Sequence edits in a minibinder designed against a DUF7684 domain-containing protein

The target is a DUF7684 domain-containing protein from Cytophagia.

Target sequence: MKFLGTYLRTEREVYYASTKDQNWEKDLPIDNWLLVAIVDQEDEQLWEQVTEVCLNHHVTYICTLGKACEKLHDWFDESILIRRFNLGLPTDHENDFEYEPMTTWHNQFEEGFWFALNTAYDEYVDINKVICIDMTHEEHSELLSELLFKINEGGLPSD

Starting binder sequence: MSIEQFRELIRALRDRRREPVREASKILKRFPGDPEIAREISRRIKELWLEYLRILLEFLRRERR

Predicted starting complex, target first:
């Protein structure tokens, strides 16, 4: 897992991993972390793997980016619901879900990354780490490093 | 039958959250670094998400009976 830097305003550490790497999940945190999932196409087998791993590691907040961000977002929501139901956990009241991860999707890449650094909060759990998981065939670590530097300088994403 | 309808419901409920999520970012860009505003916005977005999950769960429970 590659360290990209720290967002100075919220003190969130930013890391990068690609699902092309065989052991991409090895150093994944077990608490206090937010997922930035970068996804361009449907891949049911990969999505099942990533979703299961992230939920088992107690992800606090999920932000999806890329061409297939809406579909992956919906996949996470479905998985959260079905997993909870199949485990026999309570599902009768709003507060039964207070500790499930919040999910958002972002059609604008820079806006989504900015949102993950600045806007995504949980009422009960501090988010100390942002883990960018690249589920594409591309390499986004340099792009994200440059964007983090720009945001630390006070840059705002385009509207 | 119901899996396709369930997924259509997920999409429709997600689309209803689109504007609130967009507005959240717009507000916070005007007040960057204000943790009180960010926390309040996050709380409101979470409330909407929880309301939508409740609806989806009711659909799932009906399908499993």

Binding was never measured, and every structure and effect described here is a computed prediction.

Swapping in Arg14Tyr is predicted to leave the starting design a far weaker binder. In the binder's first helix, Arg14 forms salt bridges with target Glu70 and Asp74 and lies against His73 and Trp105. The mutant cannot be placed on the target with confidence, so its contacts are unknown, but a neutral tyrosine probably cannot satisfy this acidic patch. The starting sequence remains the working design.

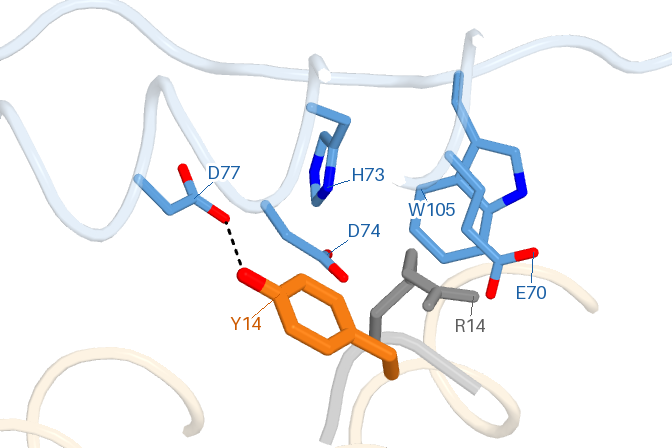
Arg14Tyr with target Glu70, His73, Asp74, Asp77 and Trp105, showing the old side chain in gray, the new one in orange and the target in blue. The close-ups each come from a single predicted structure, whose polar contacts are dashed; the text counts only contacts that most of the models share.

Pro35Leu leaves predicted affinity about as it is. Pro35, at the start of the binder's second helix, has no lasting contact with the target. Leucine reaches target Tyr121, but this added packing brings no evident benefit, and the edit is not kept.

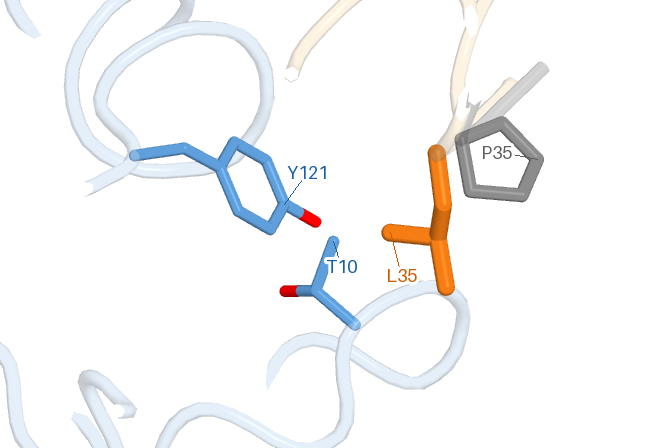
Pro35Leu with target Thr10 and Tyr121.

In the modelled complex, the Pro35Glu mutant binds more favorably than the working design. Glutamate also rests on target Tyr121, so that contact alone is unlikely to explain the gain. Binder Arg39 now forms a salt bridge with target Asp126 and a hydrogen bond to the Asp122 backbone, while binder Leu57 meets target Phe85. A polar residue may suit this edge of the interface and help the helix settle. Glu35 is carried forward.

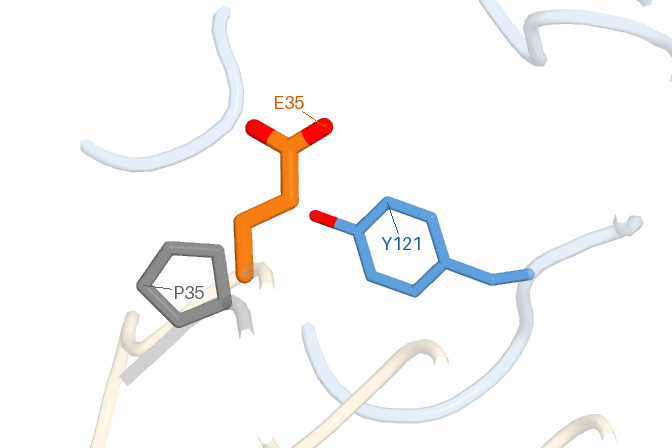
Pro35Glu with target Tyr121.

Versus the working design, the Leu53Met mutant is probably the stronger binder. Both side chains extend from the second helix onto target Leu81 and Phe97. Nearby, binder Leu60 takes over from Leu56 in touching Leu81, and binder Tyr52 loses a hydrogen bond to target Asp77. Flexible methionine may fit this hydrophobic surface better, although the contacts do not establish why. Met53 is carried forward.

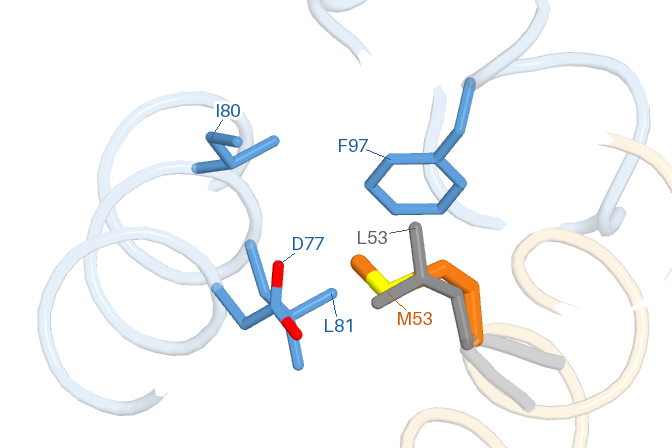
Leu53Met with target Asp77, Ile80, Leu81 and Phe97.

Introduced together, Arg14Tyr and Trp49His give a predicted affinity that is severely compromised. Tyr14 hydrogen-bonds to target His73 and Trp105 but lacks the salt bridges to Glu70 and Asp74. In the second helix, Trp49 had bonded to target Asp77 and touched Ile80, Phe97 and Met102, whereas His49 keeps only Met102. Given its earlier result, Arg14Tyr could account for the loss, which leaves the effect of histidine unresolved. Neither edit is kept.

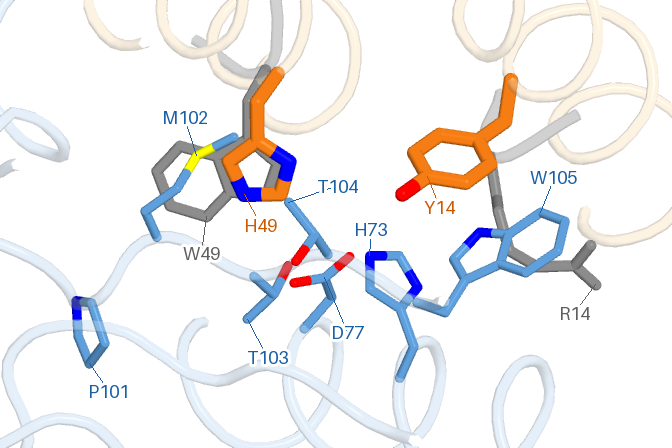
Trp49His and Arg14Tyr with target His73, Asp77, Pro101, Met102, Thr103, Thr104 and Trp105.

Swapping in Arg17Lys and Leu60Arg is expected to leave a weaker binder. In the first helix, Lys17 retains arginine's bonds to target His73, Asp77 and the Thr103 backbone, but no longer lies on Trp105. Near the end of the second helix, Leu60 had covered target Leu81 and Phe85, and Arg60 reaches only Phe85. Either loss of packing could matter, and both edits are dropped.

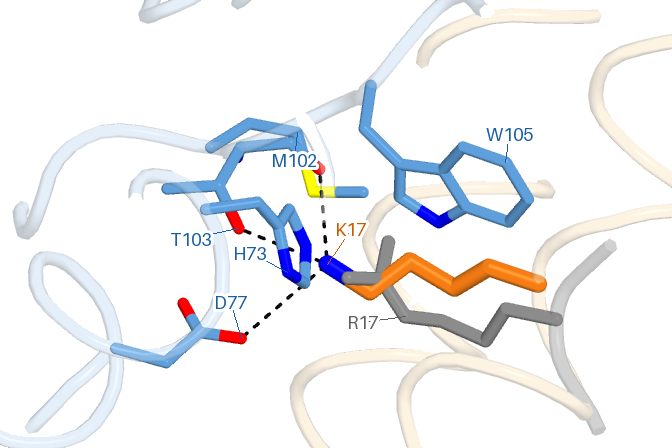
Arg17Lys with target His73, Asp77, Met102, Thr103 and Trp105.

Arg14Tyr, made alone in the working design, greatly weakens predicted affinity. Of arginine's target partners, tyrosine keeps only Trp105. Binder Phe6 and Arg7 also lose their packing on target Glu78, suggesting that the salt bridges from position 14 hold the beginning of the first helix in place. Arg14 stays.

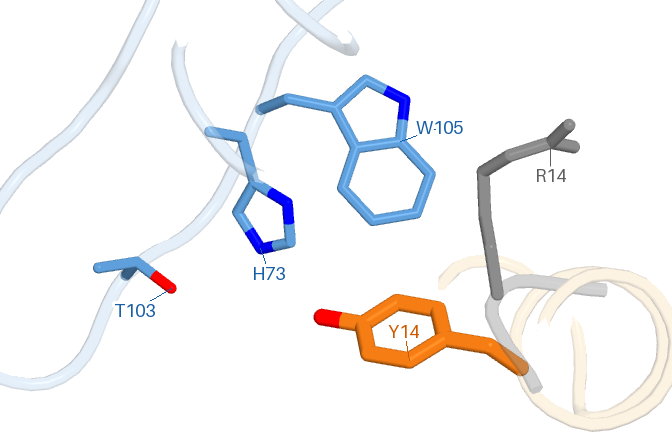
Arg14Tyr with target His73, Thr103 and Trp105, the old binder overlaid on the new pose.

In the computed complex, the mutant carrying Ala38Arg and Met53Leu binds about as favorably as the working design. In the second helix, Arg38 keeps alanine's contact with target Tyr121 and adds a hydrogen bond to the Asn118 backbone, but brings its positive charge close to target Arg12. Leu53, like methionine, touches target Leu81 and Phe97. Gains and losses may cancel, though the edits cannot be judged separately. Neither is adopted.

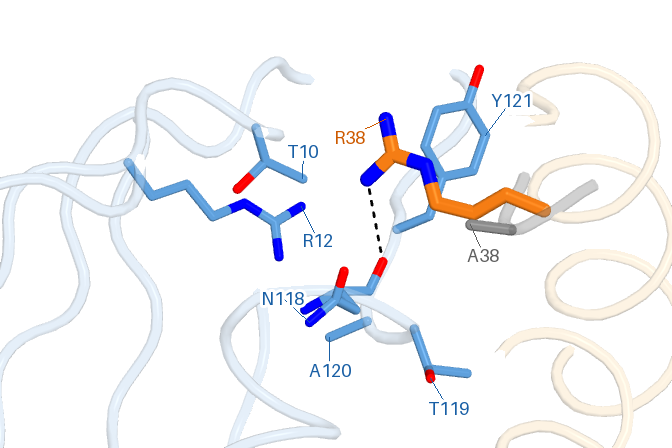
Ala38Arg with target Thr10, Arg12, Asn118, Thr119, Ala120 and Tyr121.

Versus the working design, the mutant with Leu57Ile and Arg61His is probably an equally good binder. Ile57 holds on to target Thr91 and Phe97 but gives up leucine's contacts with Leu81 and Phe85. His61 exchanges a salt bridge with target Asp92 for a hydrogen bond to the Thr91 backbone. This end of the second helix appears to tolerate some variation, and the working design is unchanged.

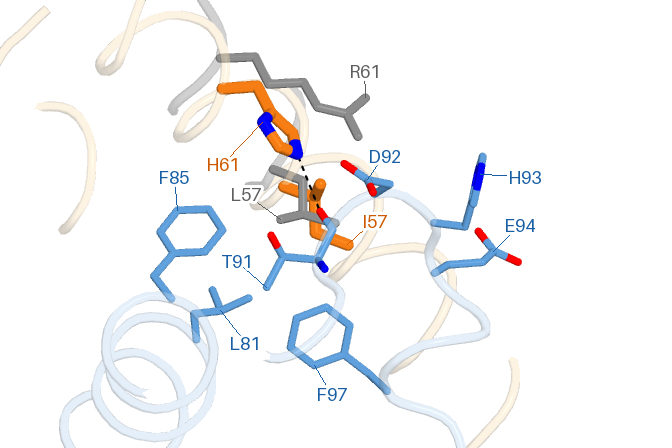
Leu57Ile and Arg61His with target Leu81, Phe85, Thr91, Asp92, His93, Glu94 and Phe97.

Introduced into the first helix, Ser25Arg gives a predicted affinity that is roughly conserved. Serine hydrogen-bonds to target Glu111. Arginine forms a salt bridge there, bonds to His106 and the Trp105 backbone, and lies against Phe115. However, binder Leu28, Pro32 and Arg39 lose contacts with target Asn118, Arg9 and Asp122, respectively, which may offset the gains. Ser25 stays.

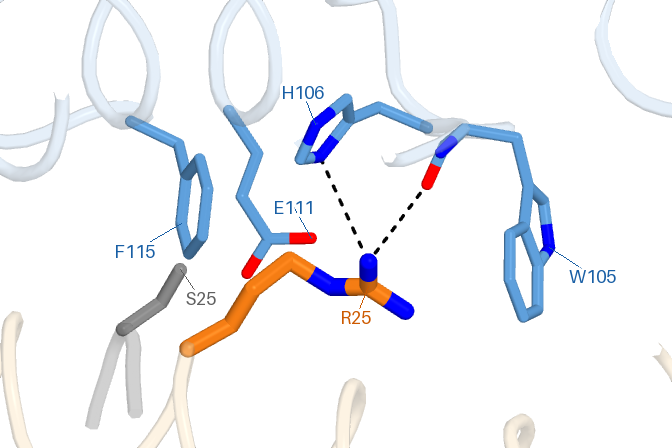
Ser25Arg with target Trp105, His106, Glu111 and Phe115.

Swapping in Gly33Ile and Leu60Arg is predicted to leave a much weaker binder. In the loop between the binder's helices, the backbone hydrogen bond from position 33 moves from target Asn118 to Arg9. Arg60 still touches target Leu81 but leaves Phe85 and pairs with Glu78, on which binder Phe6 and Arg7 no longer pack. This mutant alone cannot apportion the loss between the edits, and both are dropped.

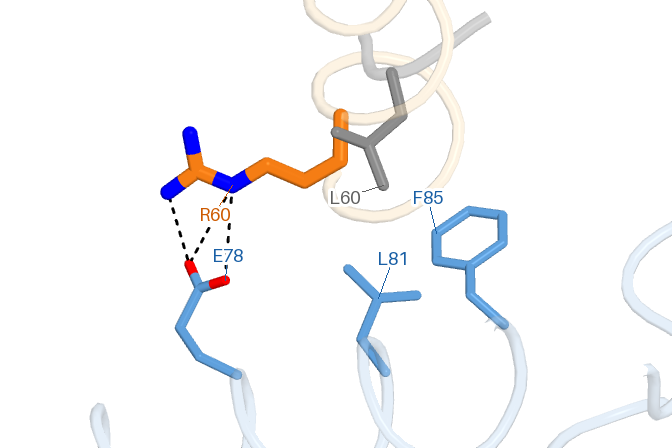
Leu60Arg with target Glu78, Leu81 and Phe85.

Together, Trp49His and Arg54Lys improve predicted affinity. His49 gives up tryptophan's packing on target Ile80 and Phe97, but keeps the Asp77 hydrogen bond and the Met102 contact and adds a bond to Thr103. Further along the helix, Lys54 rests on target Phe97 in place of arginine's salt bridge with Glu94. Binder Leu50 and Leu56 gain contacts with target Glu98 and Leu81. A smaller polar ring may let the helix sit more snugly, but neither edit can be credited alone. Both are carried forward.

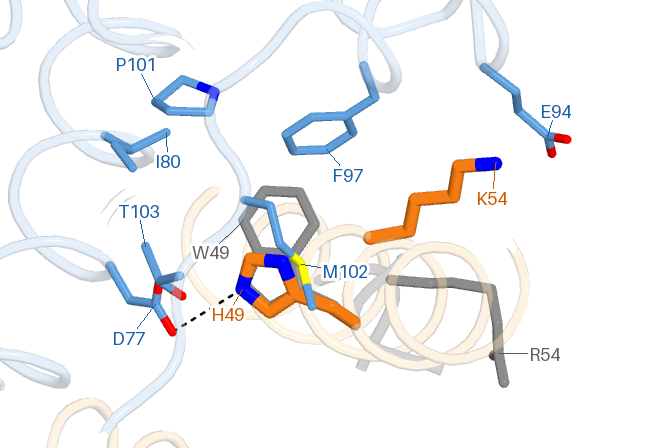
Trp49His and Arg54Lys with target Asp77, Ile80, Glu94, Phe97, Pro101, Met102 and Thr103.

In the modelled complex, the Leu60Arg mutant binds far less favorably than the working design. Arginine again abandons target Phe85 for a salt bridge with Glu78, and binder Phe6 and Arg7 again lose their packing there. This edit is therefore sufficient for a large loss. Every mutant carrying it covers Leu81 and Phe85 less completely, suggesting that the site needs a hydrophobic side chain. Leu60 stays.

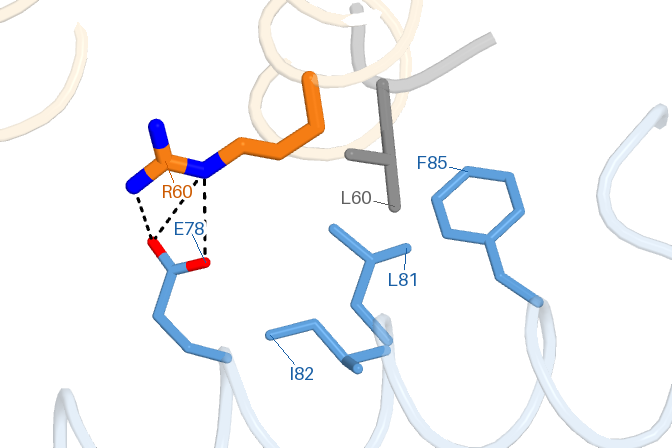
Leu60Arg with target Glu78, Leu81, Ile82 and Phe85.

Versus the working design, the mutant with Arg14Tyr and Ser42Asn is probably much the weaker binder. Tyr14 touches target Glu70, His73 and Trp105 but forms no salt bridge. In the second helix, Asn42 preserves serine's hydrogen bonds to the backbone of target Thr119 and Tyr121 and adds contacts with Tyr61 and Ala120. Any benefit from asparagine is probably masked by the loss of Arg14. Neither edit is kept.

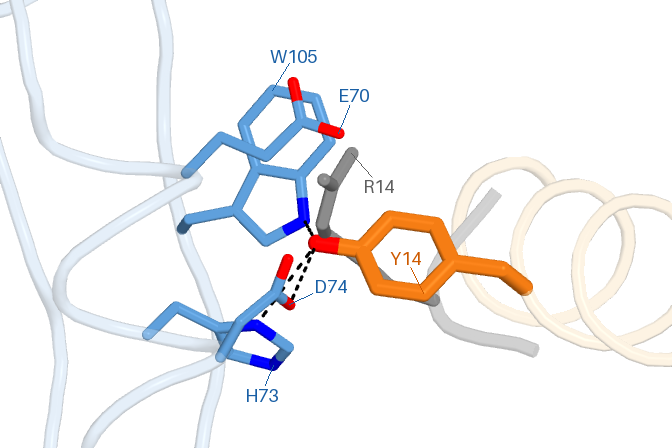
Arg14Tyr with target Glu70, His73, Asp74 and Trp105.

Introduced alone, Gly33Ile gives a predicted affinity that is compromised. Glycine only grazes target Arg9 and Asn118, and isoleucine only Arg9. On either side, binder Lys29 and Pro32 lose hydrogen bonds with the target's Pro157 backbone and Arg9, respectively. The cost may be indirect, since glycine permits loop shapes that a branched residue resists. Gly33 stays.

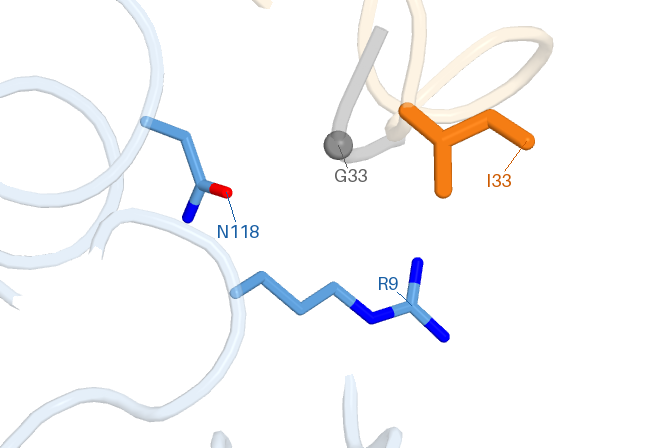
Gly33Ile with target Arg9 and Asn118.

Swapping in Glu51Arg is expected to leave an equally good binder. Glu51, in the second helix, has no persistent target partner, whereas arginine forms a salt bridge with target Glu94. Binder Arg61 regains its pairing with target Asp92, but His49 and Lys54 lose packing on target Thr103 and Phe97. These peripheral charge pairs seem to bring no net gain, and the edit is not adopted.

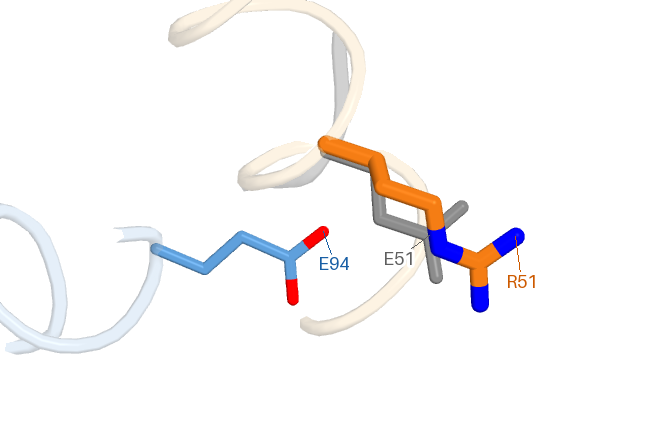
Glu51Arg with target Glu94.

Arg18Lys leaves predicted affinity essentially as it is. In the first helix, lysine keeps the contact with target Trp105 but loses the salt bridge to Glu70. That bridge appears dispensable, perhaps because binder Arg14 also pairs with Glu70. The working design retains Arg18.

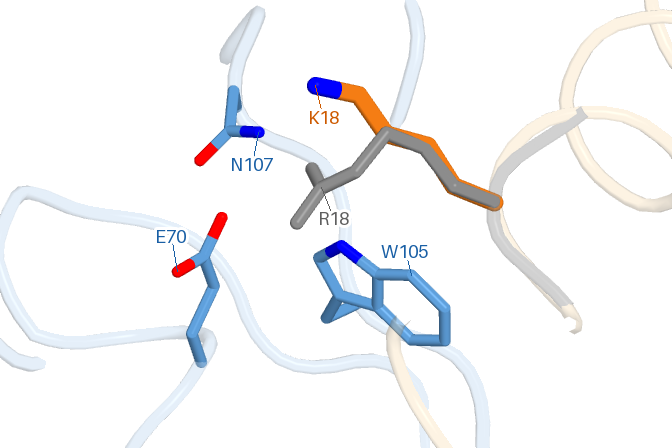
Arg18Lys with target Glu70, Trp105 and Asn107.

In the computed complex, the Arg14Tyr mutant binds far less favorably than the working design, which now includes His49 and Lys54. Tyrosine makes no stable target contact, and binder Phe6 and Arg7 lose their packing on target Glu78. The improved second helix does not appear to compensate for the missing salt bridges to Glu70 and Asp74. Arg14 stays.

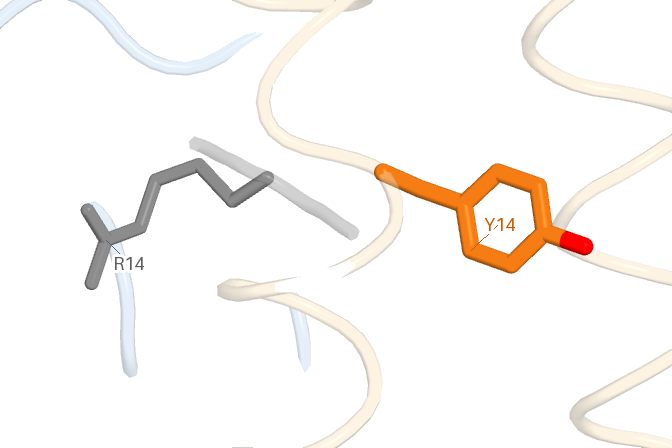
Arg14Tyr with the old binder overlaid on the new pose and no target residue near enough to be drawn.

The best design overall carries Pro35Glu, Trp49His, Leu53Met and Arg54Lys. It is predicted to bind far better than the starting design, and its interface is modelled with confidence.

Final binder sequence: MSIEQFRELIRALRDRRREPVREASKILKRFPGDEEIAREISRRIKELHLEYMKILLEFLRRERR

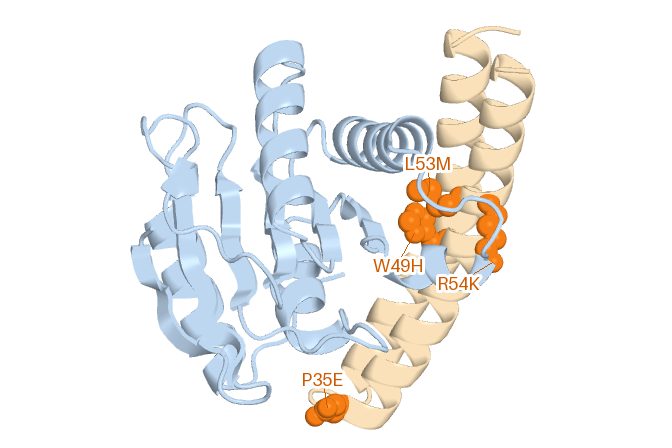
The final complex, with the target in pale blue, the binder in pale orange and the side chains that differ from the start as orange spheres.

Against this target, the predictions favor a first helix that presents positive charge to an acidic surface. Binder Arg14 pairs with target Glu70 and Asp74, flanked by Arg7 at Glu78 and Arg17 at Asp77, while position 18 accepts lysine as well as arginine. They favor a second helix that covers target Leu81, Phe85 and Phe97 with hydrophobic side chains, notably Met53 and Leu60, and that carries His49, bonded to target Asp77 and Thr103, in combination with Lys54. Near target Tyr121, they favor glutamate at binder position 35, and the small polar Ser42 bonds to the target backbone.

The edits to avoid, according to the predictions, are tyrosine at binder position 14, arginine at position 60 and isoleucine in place of the loop's Gly33. Extra arginines at positions 25 and 51 create salt bridges without improving predicted binding, so a new contact is best judged together with what shifts around it.